The target was a DUF4649 domain-containing protein from Lactobacillales, or possibly one domain of it. Its binding site comprised two helical stretches and neighbouring loops, and the binder was a 120-residue nanobody.

Target sequence: MLEIHYSIGDSNEQVKTYEKASDFVAAQYKEVPDLQDNYRVIKALIDGKEVQLEESSIGGLFTYLNTK

Starting nanobody: QVQLVESGGGLVQAGGSLRLSCAASGFTFSRYGMAWYRQAPGKQRELVAAIISGGMTWYADFVKGRFTISRGNAKNTVYLQMNSLSVEDTAVYYCATIVFNSGLERYRYWGQGTQVTVSS

All structures and binding effects were computed, and none was tested by experiment. Residues were numbered sequentially along each chain.

In the starting model, target Tyr29 lay among binder Ala35, Tyr37, Leu47, Ile98 and Arg108. Of the nanobody's binding loops, CDR2 reached from target Ser22 to Thr67, while CDR3 covered target Phe62 and Asp37. Each candidate was made from, and compared with, the best design so far, called the reference.

The first candidate combined p.Ser53Arg and p.Met56Asn in CDR2 with p.Arg108Leu in CDR3. Ser53 had hydrogen-bonded to target Asn66 and Thr67, Met56 had rested against target Lys20 and Ser22, and Arg108 had bonded to the target backbone on either side of Tyr29. The set was predicted to underperform the reference and was dropped. No reliable pose emerged, so the loss could not be traced to any contact.

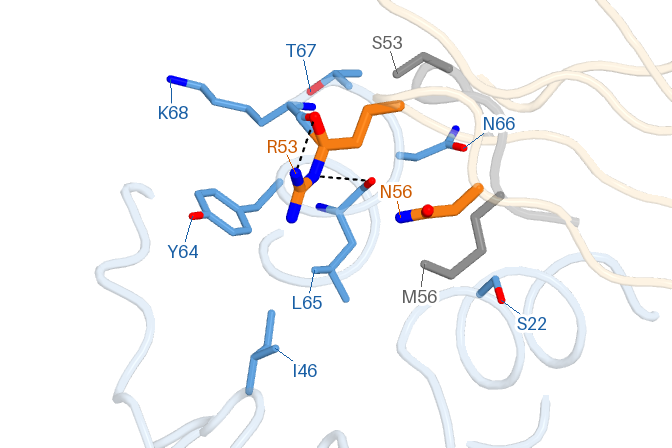
Binder p.Ser53Arg and p.Met56Asn near target Ser22, Asn66 and Thr67, with old side chains gray, new ones orange and target residues blue. Here and below, any dashes link polar atoms that lie close in one sampled model; some don't hold up in repeat predictions, and the text doesn't count them.

Next came p.Tyr32Lys, p.Thr57Ser and p.Thr97Ile, one in each CDR. Tyr32 and Thr97 had grazed target Asn66 and Tyr29, respectively, and the Thr57 backbone had bonded to target Lys20 and Ser22. When these were applied, binding was expected to stay about the same, and the reference stood. Lys32 met target Thr67, but the salt bridge from binder Arg45 to target Glu31 disappeared, so gains and losses may have cancelled. Ser57 kept both backbone bonds.

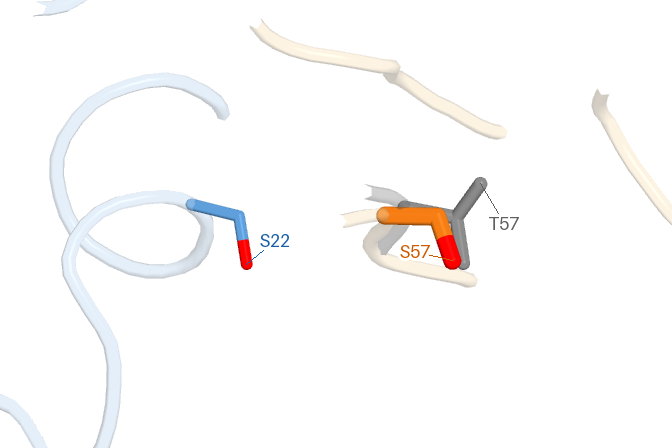
Binder p.Thr57Ser beside target Ser22.

The third candidate paired p.Arg31Leu in CDR1 with p.Ser53Ala. Arg31 had only brushed target Asn66 and Thr67, whereas the Ser53 hydroxyl had bonded to their backbone. With both installed, the design was predicted to be an equivalent binder and was not adopted. Leu31 remained peripheral, and Ala53 kept the main-chain bond to target Asn66, suggesting that the hydroxyl was dispensable.

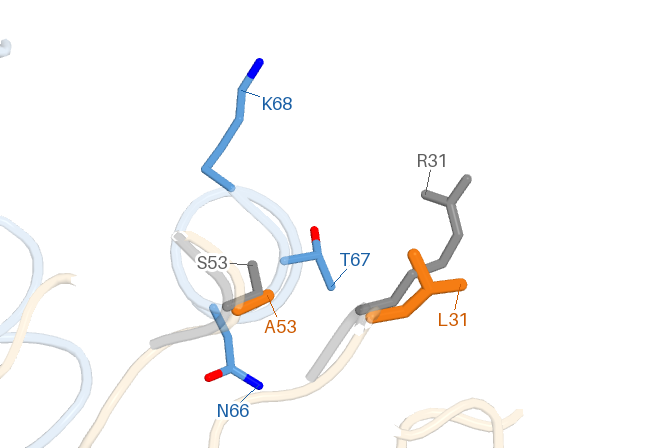
Binder p.Ser53Ala and p.Arg31Leu with target Asn66, Thr67 and Lys68.

In CDR2, p.Ala50Ser and p.Gly54Ser added two hydroxyls. Ala50 had sat against target Ala26, and Gly54 had skimmed target Lys68. In computed standing the pair roughly matched the reference, which was retained. Both serines made only glancing contact, apparently finding no hydrogen-bond partner on the target.

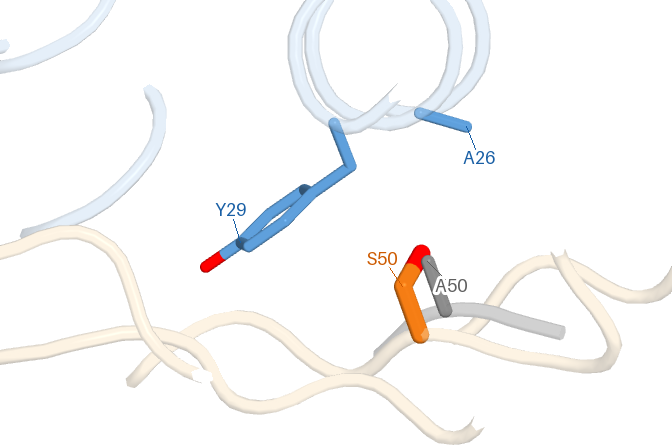
Binder p.Ala50Ser with target Ala26 and Tyr29.

The substitution p.Ile52Met replaced a branched CDR2 side chain that had packed against target Ser22 and Val25. When it was applied, binding was expected to strengthen greatly, and this candidate became the reference. Met52 kept both contacts and also reached target Asn66, while binder Met56 gained packing and a backbone bond with target Lys68. The longer, more flexible methionine probably spanned the two helical stretches as isoleucine could not.

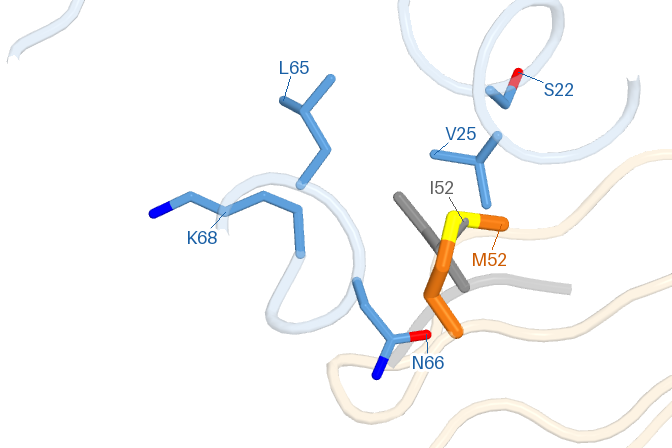
Binder p.Ile52Met with target Ser22, Val25, Leu65 and Asn66.

The sixth candidate, p.Arg31Asp, reversed the charge of a CDR1 residue that had lightly touched target Asn66. With it installed, the design was predicted to be an inferior binder and was set aside. Asp31 scarcely reached target Thr67, and binder Met56 lost its hold on target Lys68. The cost may have been indirect, since the contacts at position 31 did not explain it.

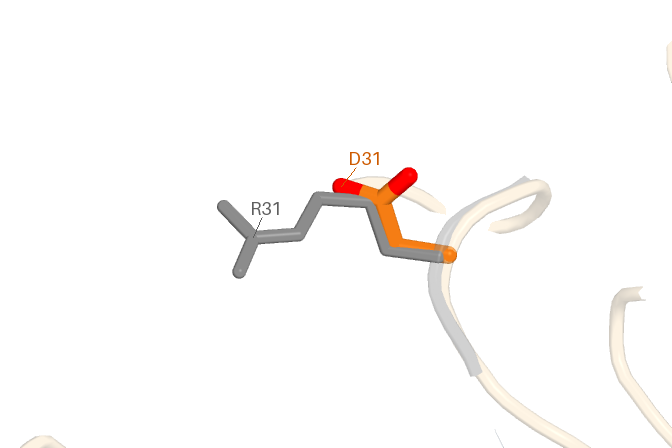
Binder p.Arg31Asp, with no target residue near enough to draw.

The reversion p.Met52Ile was then combined with p.Met56Asn. Between them, the two methionines had covered target Ser22, Val25, Asn66 and Lys68. The pair was predicted to fall far below the reference and was discarded. Ile52 held only target Val25, Asn56 merely grazed target Ser22, and binder Trp58 lost its hydrogen bond to target Asp23. Shortening both side chains seemed to loosen much of CDR2.

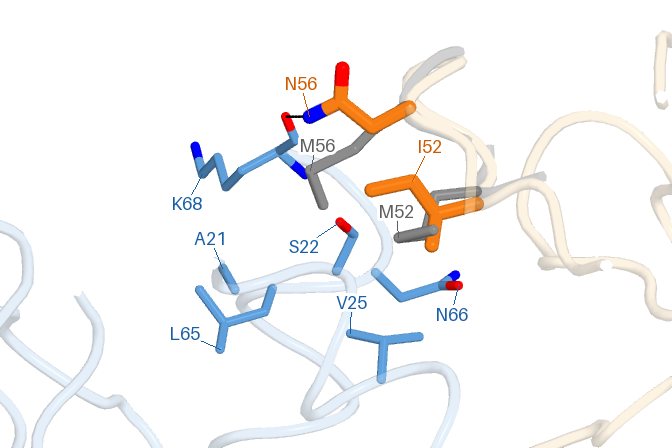
Binder p.Met52Ile and p.Met56Asn with target Ser22, Val25, Asn66 and Lys68.

On its own, p.Met56Gln altered the CDR2 residue lying against target Ser22 and Lys68. When it was applied, binding was expected to weaken sharply, so methionine stayed. Gln56 lost target Lys68 and hardly touched Ser22. Because glutamine is about as long as methionine but ends in a polar amide, nonpolar character appeared to matter here beyond reach alone.

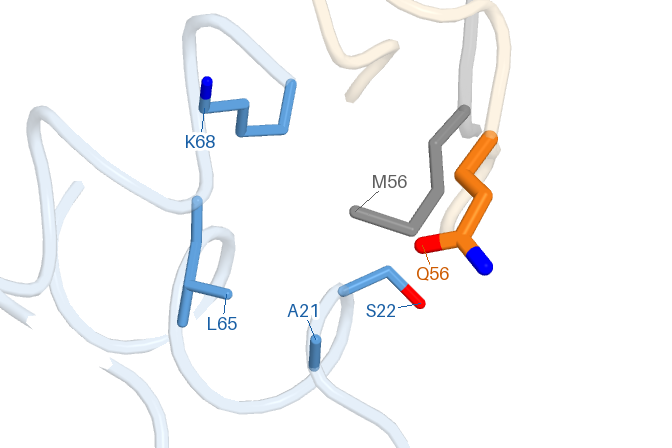
Binder p.Met56Gln with target Ser22 and Lys68.

The ninth candidate carried p.Met52Tyr, p.Trp58Tyr and p.Ser102Tyr. Met52 had bridged the helical stretches, Trp58 had covered target Ser22, Asp23 and Ala26, and Ser102 in CDR3 had brushed target Glu55 and Thr63. With three tyrosines installed, the design was predicted to be a far inferior binder and was rejected. It could not be placed confidently on the target. A rigid ring might have crowded position 52, but no substitution was isolated.

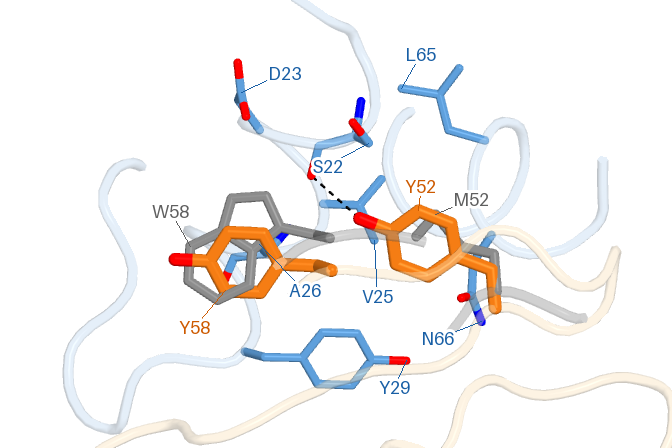
Binder p.Met52Tyr and p.Trp58Tyr with target Ser22, Asp23, Val25 and Ala26.

In CDR3, p.Arg106Val replaced an arginine that had formed a salt bridge with target Asp37 and leaned on target Phe62. It was predicted to underperform the reference by a wide margin and was not kept. Val106 still touched the aspartate, but a short hydrocarbon cannot pair with a carboxylate. Losing that pairing, along with the bridge from binder Arg45 to target Glu31, was the likely cause.

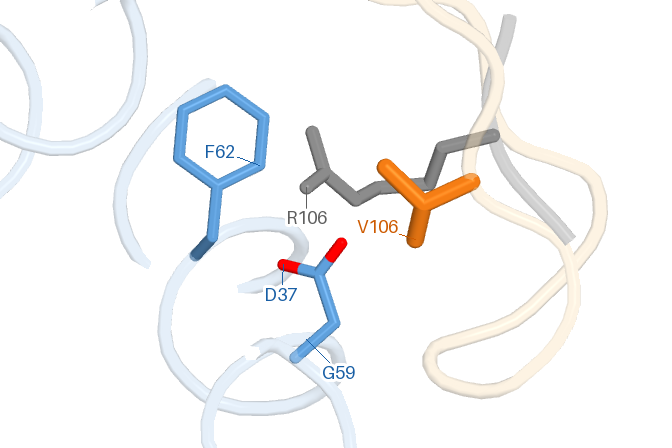
Binder p.Arg106Val with target Asp37, Gly59 and Phe62.

In the same loop, p.Gly103Leu changed a residue whose backbone had hydrogen-bonded to target Glu55. When it was applied, binding was expected to weaken, and glycine was retained. Leu103 made no lasting contact with the target. Glycine allows backbone angles unfavorable to other residues, and the loop may have needed that freedom.

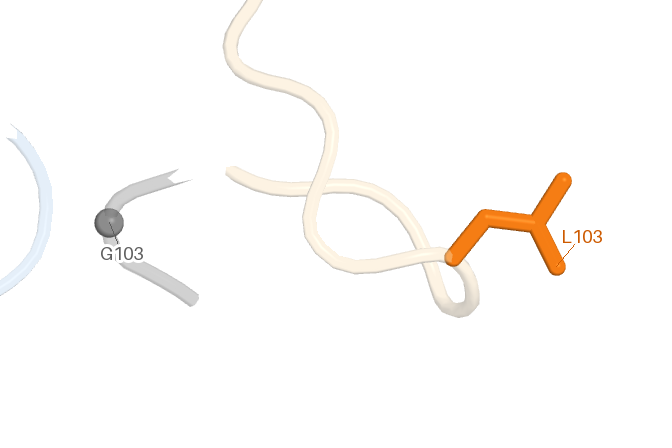
Binder p.Gly103Leu, with the old binder laid onto the new pose and no target residue near enough to draw.

The twelfth candidate joined p.Ser53Ala to p.Val99Ile. Ser53 had bonded to target Asn66 through both backbone and hydroxyl, while Val99 in CDR3 had no steady target contact. With these installed, the design was predicted to be a superior binder and became the reference. Ala53 kept the backbone bond and packed against target Thr67, and binder Gly33 and Gly54 gained main-chain bonds to target Asn66 and Lys68, respectively, as binder Met56 released Lys68. Ile99 stayed off the target. The loops may have seated better, though neither substitution could be credited alone.

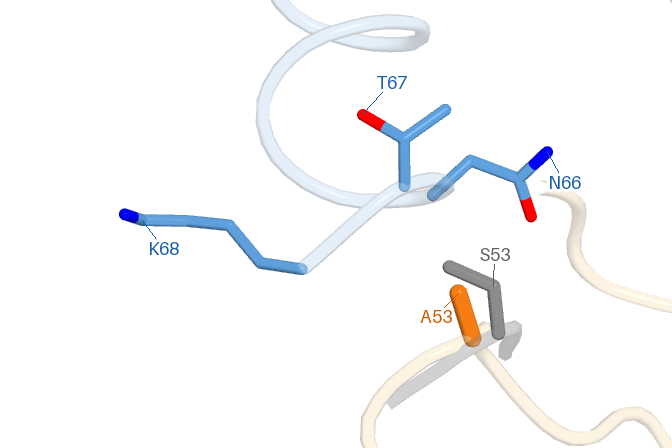
Binder p.Ser53Ala with target Asn66, Thr67 and Lys68.

The next set comprised p.Ala35Tyr, p.Ala53Ser and p.Met56Ala. Ala35 in CDR1 had abutted target Tyr29, Ala53 had met target Asn66 and Thr67, and Met56 had touched target Ser22. Its computed standing was far below the reference, which remained in place. No dependable pose was obtained, so crowding of target Tyr29 and lost packing at binder position 56 were only plausible explanations.

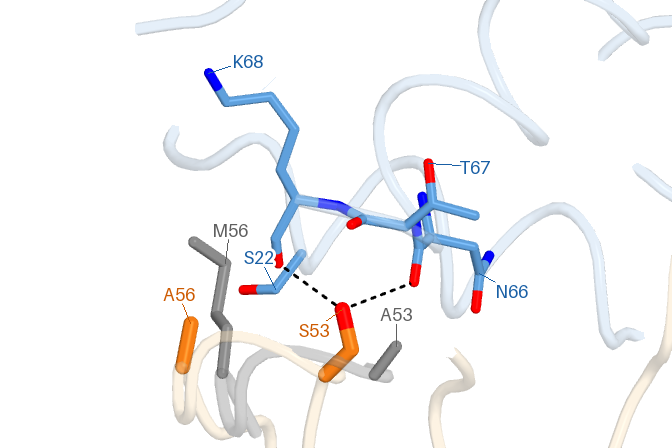
Binder p.Ala53Ser and p.Met56Ala with target Ser22, Asn66 and Thr67.

Another candidate brought together p.Arg31Asp, p.Gly54Ser and p.Glu105Arg. Arg31 had grazed target Thr67, Gly54 had bonded to the backbone of target Lys68, and Glu105 in CDR3 had lacked a steady partner. When these were applied, binding was expected to strengthen, and all three entered the reference. The main-chain bond to target Lys68 passed from position 54 to Asp31, while Ser54 and Arg105 made no stable contact. Since p.Arg31Asp alone had been unfavorable earlier, the gain probably depended on its companions or the changed background.

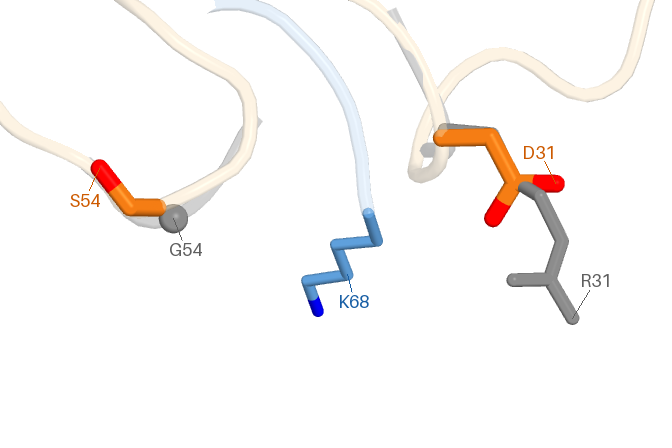
Binder p.Arg31Asp and p.Gly54Ser with target Lys68.

The substitution p.Asp31Ser then removed the charge from the residue bonded to target Lys68. With it installed, the design was predicted to be an equivalent binder, and Asp31 stayed. Ser31 made the same backbone bond, which suggested that the carboxylate contributed little.

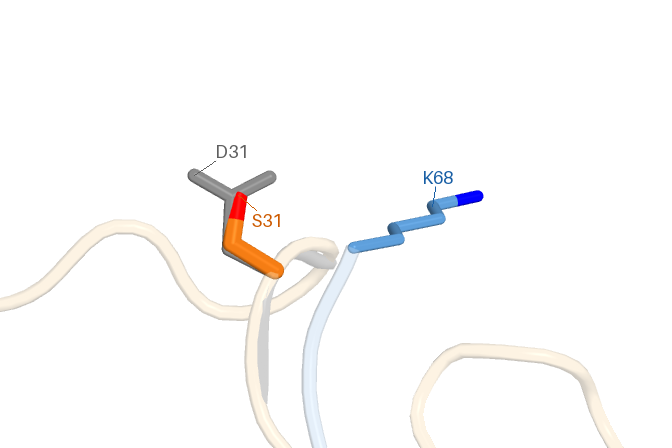
Binder p.Asp31Ser beside target Lys68.

The sixteenth candidate combined p.Met52Phe and p.Ala53Asp. Met52 had nestled among target Ser22, Val25, Leu65 and Asn66, and Ala53 had lain along target Asn66 to Lys68. The pair was predicted to underperform the reference severely and was dropped. Without a trustworthy pose the cause remained uncertain, although a stiff ring and a charge beside the target backbone could each have fitted poorly.

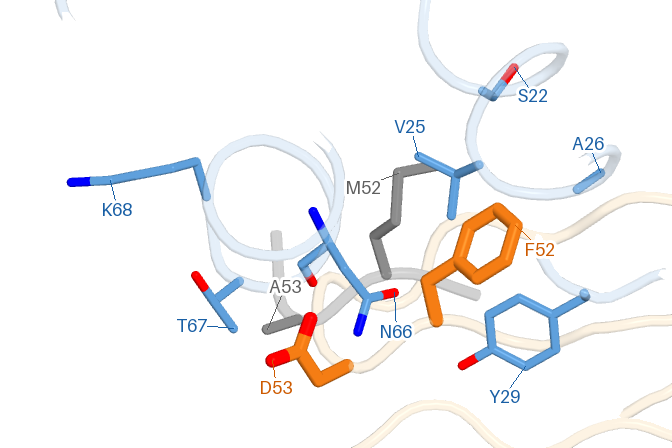
Binder p.Met52Phe and p.Ala53Asp with target Ser22, Val25, Asn66 and Thr67.

The best design was therefore the fourteenth candidate, carrying p.Arg31Asp, p.Ile52Met, p.Ser53Ala, p.Gly54Ser, p.Val99Ile and p.Glu105Arg. Its interface was modelled with confidence, and it was predicted to bind far better than the starting nanobody.

Final sequence: QVQLVESGGGLVQAGGSLRLSCAASGFTFSDYGMAWYRQAPGKQRELVAAIMASGMTWYADFVKGRFTISRGNAKNTVYLQMNSLSVEDTAVYYCATIIFNSGLRRYRYWGQGTQVTVSS

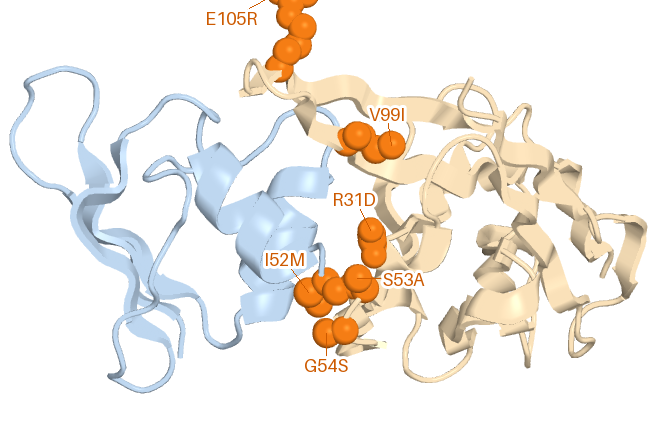
The final complex, with the target pale blue, the binder pale orange and side chains that differ from the start as orange spheres.

Overall, the predictions favored flexible, nonpolar methionines at binder positions 52 and 56, the former reaching from target Val25 to Asn66 and the latter covering target Ser22. They also favored arginine at 106 opposite target Asp37, glycine at 103, and a small residue at 53, where the binder followed the target's C-terminal backbone. The best model retained binder Ala35, Tyr37, Leu47 and Ile98 around target Tyr29, binder Trp58 against target Asp23 and Ala26, and binder Phe100 on target Phe62, although their separate contributions were not tested.

The predictions disfavored a polar amide at binder position 56, valine at 106 and leucine at 103. Aromatic rings at 35 or 52 and charges at 53 also seemed best avoided, with less certainty because they appeared only alongside other substitutions.